Student: How does a small protein grip an exposed strand whose backbone needs hydrogen-bond partners, while the side chains around it mix grease with charge? That is the problem facing a 64-residue minibinder against a bacterial alpha/beta hydrolase.

The target: MLNLVLLPATEPGDDTYGIMPGRVEAYPSAVVHPVHFPTMVWYNESIRNAAIAQIQSLETNPVILVGFSKSGLGAWNIARTIPQRISGTIIFDAPVARDALPPWGTAPFYSDDASWQEDLPIRTVPSFHAAMPEGHRLVLVSGVGFHDEMCVLSRALLKTGVRHVFLSRPQLKHHWNSGWIEAALSEMLKP

The starting binder: MREYTPAEALAALEELGAEAYPSGDGIRFIRLRYDDGSIVEVPVDFNNPEDVRRFLRDYLGRDV

Tutor: Every structure and binding outcome here is computed, not measured. Residues numbered up to 64 are the binder's, and those above 150 are the target's. Each mutant is compared with the parent sequence, the best design so far.

Student: I only have budget for mutants that improve binding. Does Arg31Ala/Ile39Asn/Glu41Asp/Pro43Met qualify? Arg31 and Glu41 form salt bridges with Glu187 and Arg169, Ile39 and Glu41 pair with the target's backbone, and Pro43 rests against Ser168 and Pro170.

Tutor: It doesn't; predicted binding drops sharply, and no reliable pose emerges. Removing one bridging side chain and shortening the other may undermine the strand pairing.

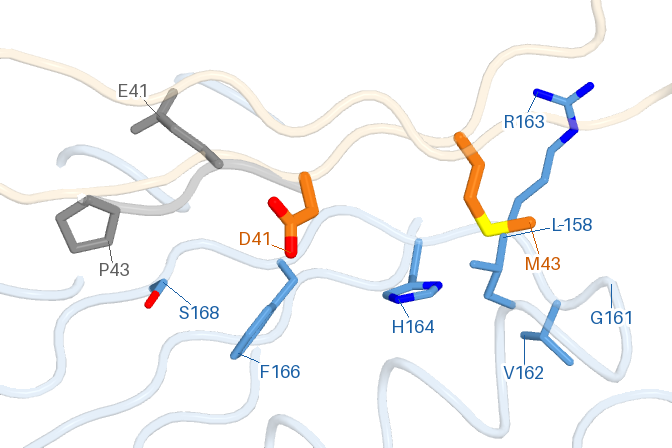
Glu41Asp and Pro43Met, old side chains gray and new orange, with target residues including Phe166 and Ser168 in blue. In every panel, a dashed line is a polar contact in that particular model; the text goes by what most predictions agree on, which may be fewer bonds.

Student: Assess whether Arg31Tyr/Ser38Val/Val40Gln/Pro43Leu damages binding. Arg31 pairs with Glu187, Ser38 hydrogen-bonds to Val162 and His164, Val40 touches Phe166, and Pro43 meets Pro170.

Tutor: It does; modelled binding suffers badly, leaving the placement uncertain. Valine lacks serine's hydroxyl and glutamine puts a polar group against an aromatic ring, so both are suspects.

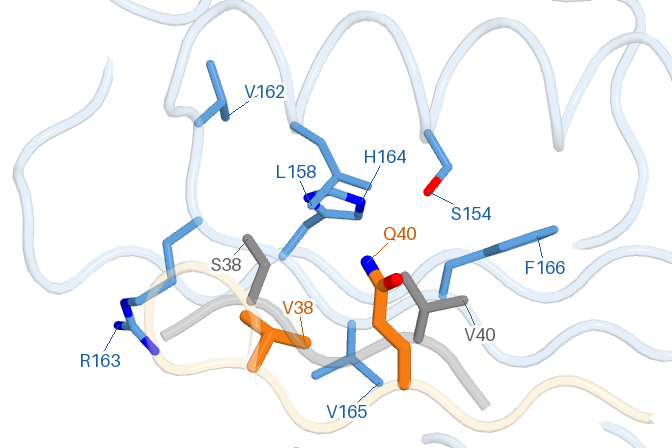
Ser38Val and Val40Gln, overlaid on the parent's pose, with target Val162, His164 and Phe166.

Student: Can Tyr59Trp out-bind the parent sequence? Tyr59, on the binder's second helix, only grazes Cys151, Arg155 and Phe166.

Tutor: Yes, it is predicted to, and it is carried forward. Trp59 lies against all three, plus Ser154 and Leu158, though Ser38 loses its bond to Val162. The larger ring probably fills the space between the target's helix and strand, burying more nonpolar surface.

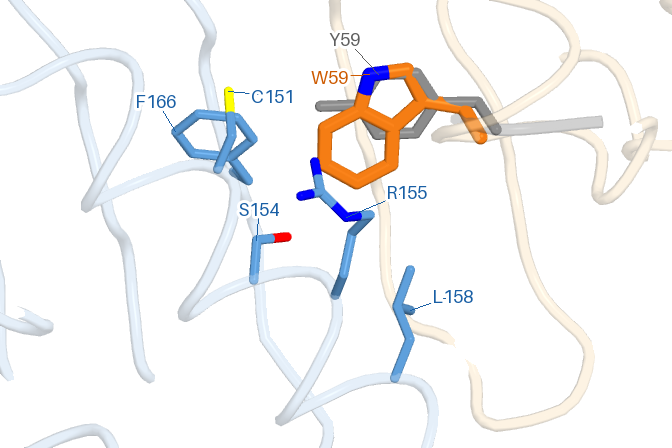
Tyr59Trp with target Cys151, Ser154, Arg155, Leu158 and Phe166.

Student: Tell me whether Phe29Gln/Tyr34Met/Asp36Tyr/Ser38His affects binding. Phe29 contacts Arg169, Tyr34 contacts Leu158, Asp36 brushes the Gly161 loop, and Ser38 bonds to His164.

Tutor: It seems to: computed binding weakens greatly, with no dependable pose. Rings at 36 and 38 may crowd the target's loop, but the mutations' effects cannot be separated.

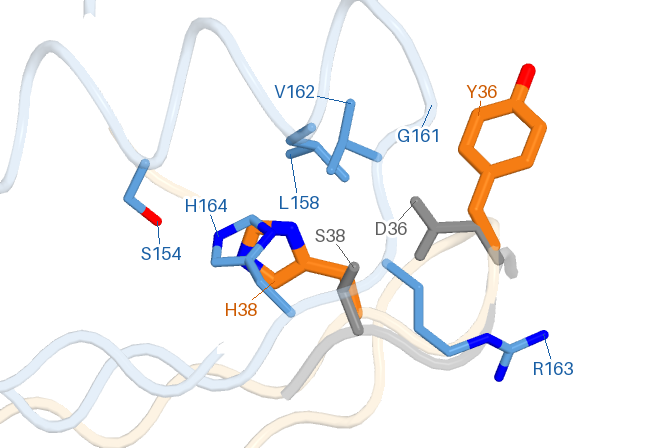
Ser38His and Asp36Tyr with target Leu158 and Gly161 through His164.

Student: Can Ile39Leu be regarded as beneficial? Ile39 makes backbone hydrogen bonds with His164 and Phe166 and leans on Val165.

Tutor: No, it is inconsequential in the prediction, so Ile39 stays. Leucine keeps those contacts, and Ser38 regains its Val162 bond. A similar aliphatic side chain apparently supports the same backbone pairing.

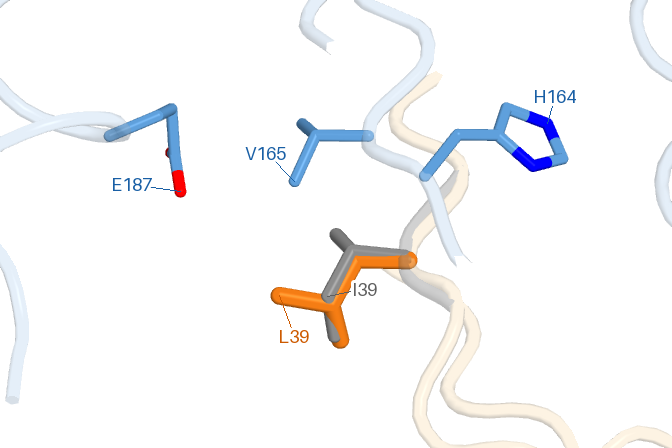
Ile39Leu with target His164, Val165 and Glu187.

Student: Does Gly17Arg/Pro22Ala/Asp36Asn/Asp51Ser earn a place in my budget? Only Asp36 reaches the target, lightly, around Leu158 and the Gly161 loop.

Tutor: It does; predicted binding goes up, and all four mutations join the parent sequence. Asn36 hydrogen-bonds to Gly161's backbone, while Ser38 trades its bond to His164's side chain for one to Val162's backbone. The other three make no steady contact. An amide can donate to a carbonyl where aspartate cannot, making Asn36 a plausible but unproven cause.

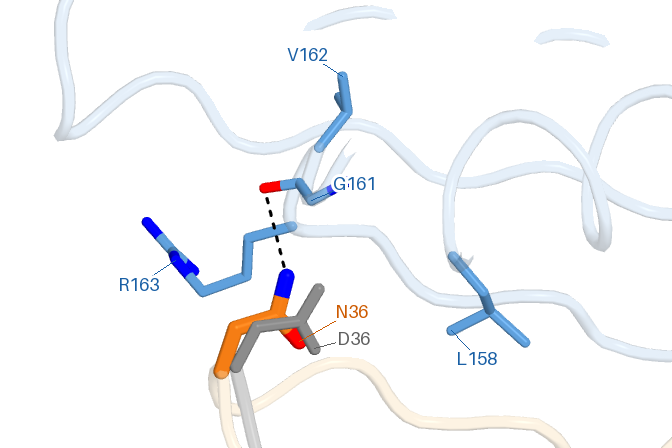
Asp36Asn with target Leu158, Gly161, Val162 and Arg163.

Student: Assess whether Arg31Gln/Asn36Leu/Ser38Asn/Asp58Glu harms binding. Arg31 and Asp58 bridge to Glu187 and Arg155, while Asn36 and Ser38 bond to the target loop's backbone.

Tutor: It does; expected binding suffers heavily. Gln31 loses Glu187, and Leu36 swaps the Gly161 bond for packing and a backbone bond to Arg163. Asn38 and Glu58 preserve their predecessors' polar links. The lost interactions may matter, but the contacts hardly explain so large a fall.

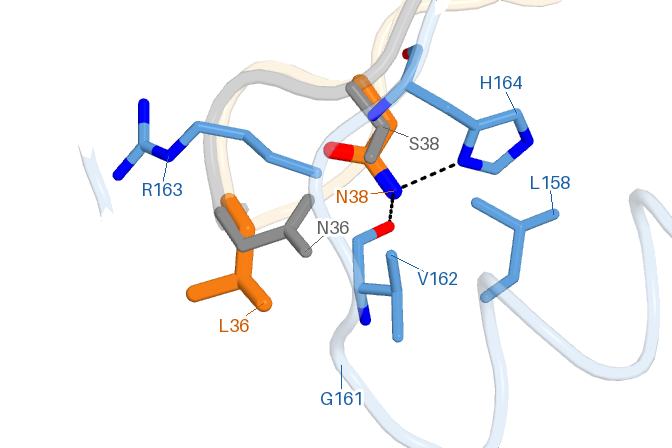
Ser38Asn and Asn36Leu with target Leu158 and Gly161 through His164.

Student: Can Asn36Asp/Asp58Asn/Trp59Tyr/Gly61Asp out-bind the parent sequence? Asn36 bonds to Gly161, Asp58 pairs with Arg155, Trp59 sits by Leu158 and Phe166, and Gly61 has no steady partner.

Tutor: No, it falls far short in the model, without a trustworthy pose. Undoing two adopted mutations while neutralizing Asp58 probably weakens the hold on both loop and helix.

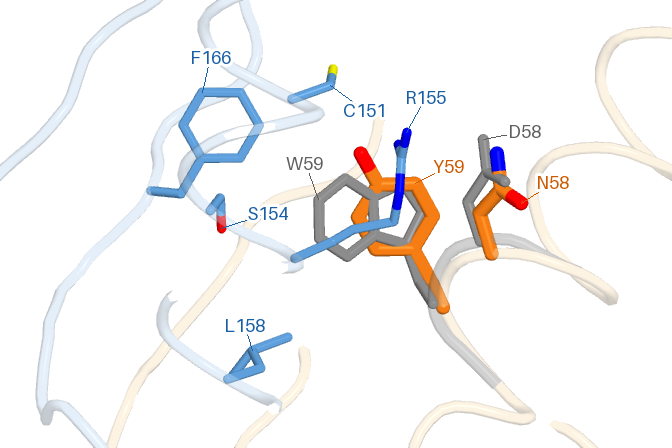
Trp59Tyr and Asp58Asn, overlaid on the parent's pose, with target Arg155, Leu158 and Phe166.

Student: Tell me whether Phe29Trp affects binding. Phe29, on the binder's first strand, lies against Arg169.

Tutor: It doesn't appear to in the prediction. Trp29 also lies against Arg169, and its extra surface seems to find no new partner.

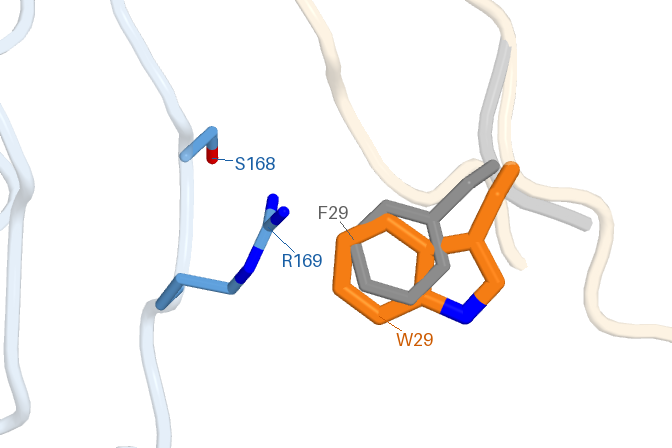
Phe29Trp with target Ser168 and Arg169.

Student: Can Tyr21Leu/Arg28Lys/Asn47Ser/Ser51Asp be considered beneficial? None of these residues steadily touches the target.

Tutor: No, its computed effect is negligible, and the replacements make no steady contact either. Restoring Asp51 without evident cost hints that Ser51 contributes little to the earlier gain.

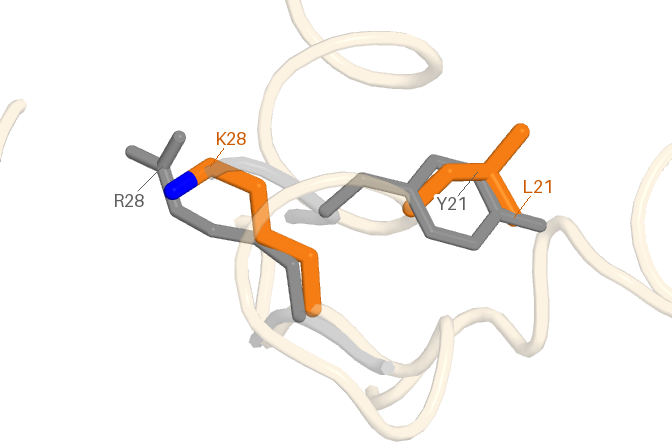
Tyr21Leu and Arg28Lys, with no target residue near enough to draw.

Student: Does Phe29Pro qualify for my budget? It replaces the aromatic ring beside Arg169.

Tutor: It doesn't; predicted binding is flat. Pro29 has no lasting target contact, which suggests the ring's contact is dispensable.

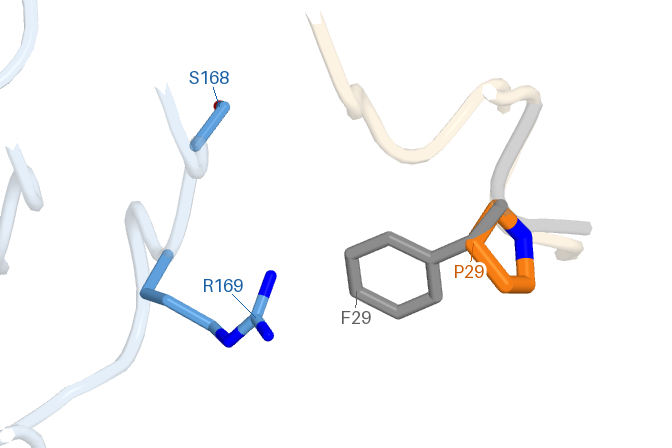
Phe29Pro with target Ser168 and Arg169.

Student: Assess whether Phe29Asp, at that same Arg169 contact, damages binding.

Tutor: It doesn't; modelled binding is stable. Despite its opposite charge, Asp29 forms no steady contact with Arg169. The position seems indifferent to chemistry, and Phe29 stays.

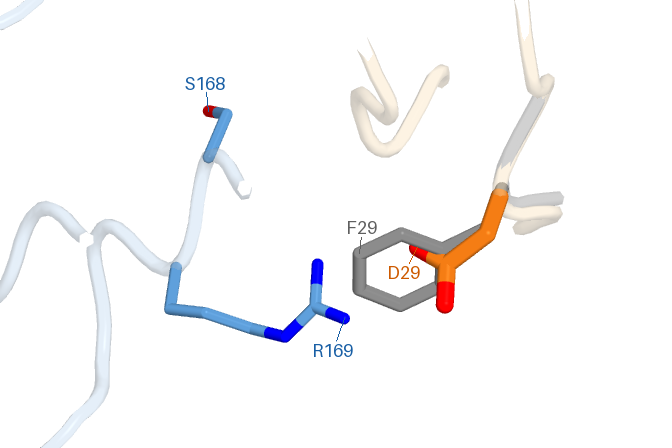
Phe29Asp with target Ser168 and Arg169.

Student: Can Arg31Glu/Asn36Gln/Ile39Val/Trp59Ala beat the parent sequence? Those side chains currently meet Glu187, Gly161, Val165 and the patch around Leu158, respectively.

Tutor: No, it is predicted to fall far short. Glu31 and Ala59 lose their contacts, Val39 leaves Val165, and Gln36 bonds to Leu158 and Arg163 instead. Glu41 also loses its backbone bond to Ser168. Vacating the tryptophan's site and placing an acid near Glu187 are likely costs, though neither is isolated.

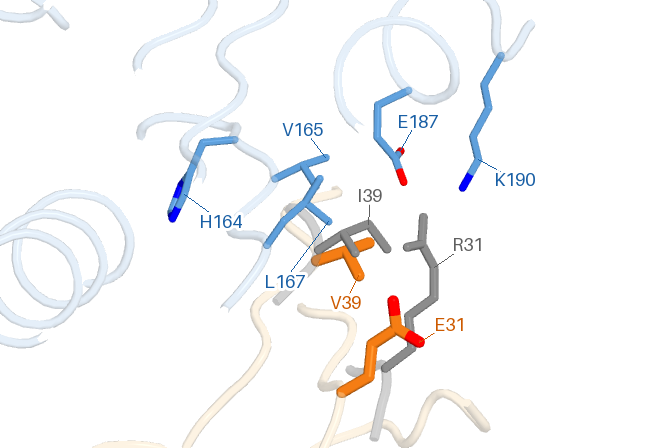
Ile39Val and Arg31Glu with target Val165, Glu187 and Lys190.

Student: Tell me whether Arg31Lys changes binding. Arg31 bridges to Glu187 but also sits near the positive Lys190.

Tutor: It doesn't appear to in the model. Lys31 loses the bridge and remains near Lys190, so that bridge alone probably cannot explain the earlier drops.

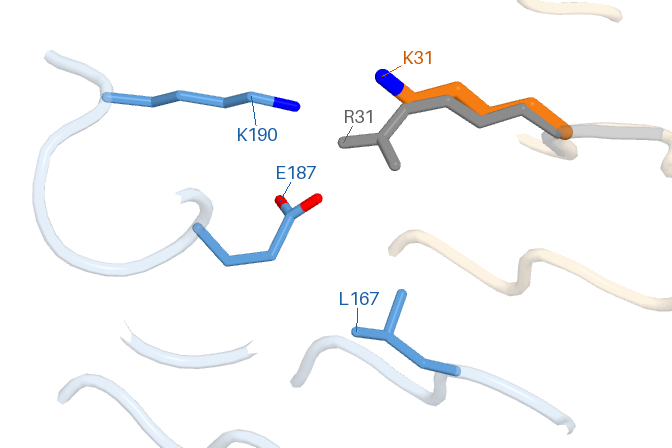
Arg31Lys with target Leu167, Glu187 and Lys190.

Student: Can Gly37Phe be regarded as beneficial? Gly37 only skims Arg163.

Tutor: No, it is predicted to be inconsequential. Phe37 does settle against Arg163, but perhaps that contact is too exposed to add much.

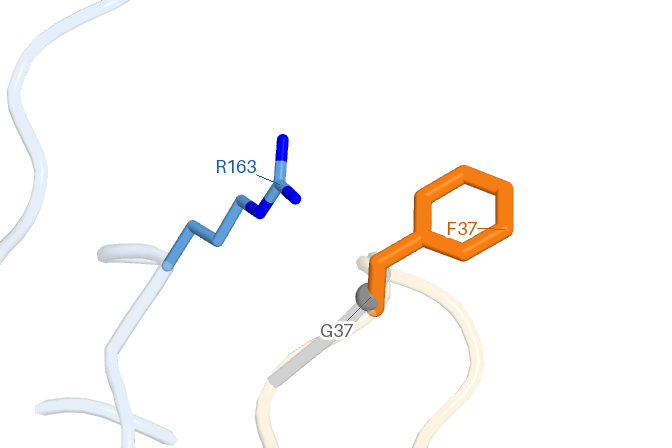
Gly37Phe with target Arg163.

Student: Is Asn36Trp/Glu41Phe/Asp58Tyr/Trp59Met worth my budget? Asn36 bonds to Gly161, the two acids pair with Arg169 and Arg155, and Trp59 covers the Leu158 patch.

Tutor: It isn't; computed binding goes down steeply, and no convincing pose remains. Aromatic rings cannot replace salt bridges, and flexible methionine probably fills the patch less well than tryptophan.

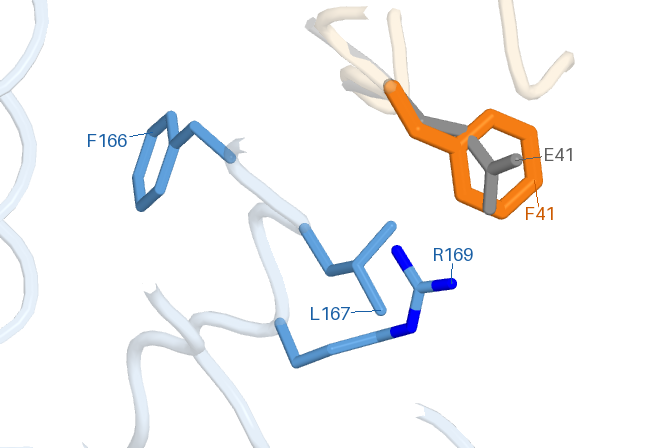
Glu41Phe, overlaid on the parent's pose, with target Phe166, Leu167 and Arg169.

Student: Assess whether Arg31Asn/Ser38Asp/Ile39Leu/Asp58Asn damages binding. Arg31 meets Glu187, Ser38 bonds to Val162 and His164, Ile39 touches Val165, and Asp58 pairs with Arg155.

Tutor: It does; predicted binding suffers severely, and the arrangement is unresolved. Ile39Leu is harmless alone, so suspicion falls on the others. Asp38 may face backbone carbonyls with no hydrogen to donate, and Asn58 lacks the charge that complements Arg155.

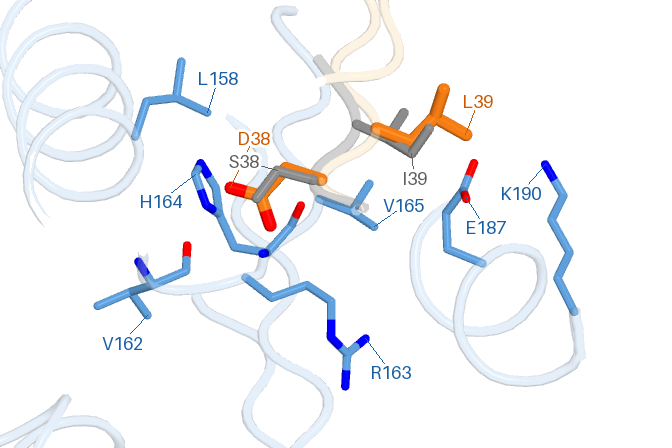
Ser38Asp and Ile39Leu, overlaid on the parent's pose, with target Val162, His164 and Val165.

Student: Can Ile39Val alone out-bind the parent sequence? Ile39 pairs with His164 and Phe166 and touches Val165.

Tutor: No, the prediction is a tie. Val39 keeps all those contacts, and its branched shape suits a strand, so it is probably not the main culprit in the earlier combination.

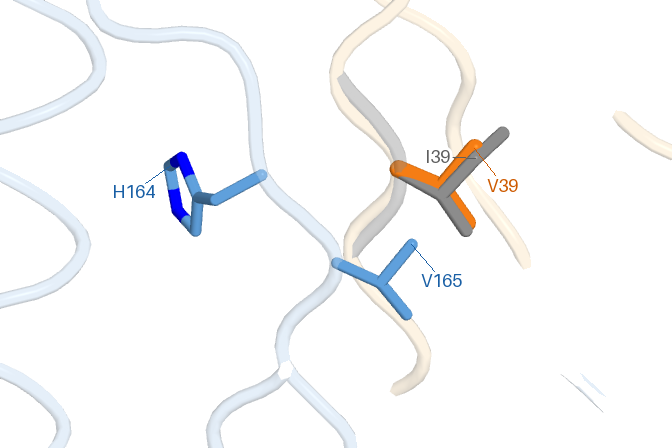
Ile39Val with target His164 and Val165.

Student: Which design comes out best overall?

Tutor: The one carrying Gly17Arg/Pro22Ala/Asp36Asn/Asp51Ser/Tyr59Trp. It is predicted to bind far better than the start, with a confidently modelled interface.

Its sequence: MREYTPAEALAALEELRAEAYASGDGIRFIRLRYDNGSIVEVPVDFNNPESVRRFLRDWLGRDV

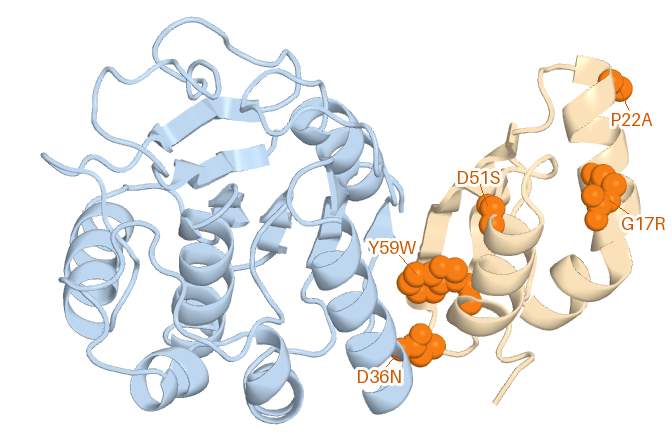
The final complex, target pale blue and binder pale orange, with side chains that differ from the start as orange spheres.

Student: So what does this target want from a binder?

Tutor: The predictions favor a binder strand, residues 38 to 43, running along the target from His164 to Pro170, with backbone pairing through 39 and 41. Isoleucine, leucine or valine serves at 39. The clearest side-chain preference is tryptophan at 59, spanning the target's helix and Phe166.

Less certainly, because the evidence comes from combined mutations, they favor small hydrogen-bond donors, Asn36 and Ser38, facing the loop's backbone, and acids at 41 and 58 opposite Arg169 and Arg155. Position 31 accepts arginine or lysine, while 29 is permissive and a ring at 37 adds nothing evident. Avoid shrinking Trp59 or replacing several interface residues together: every such combination here is predicted to bind far worse.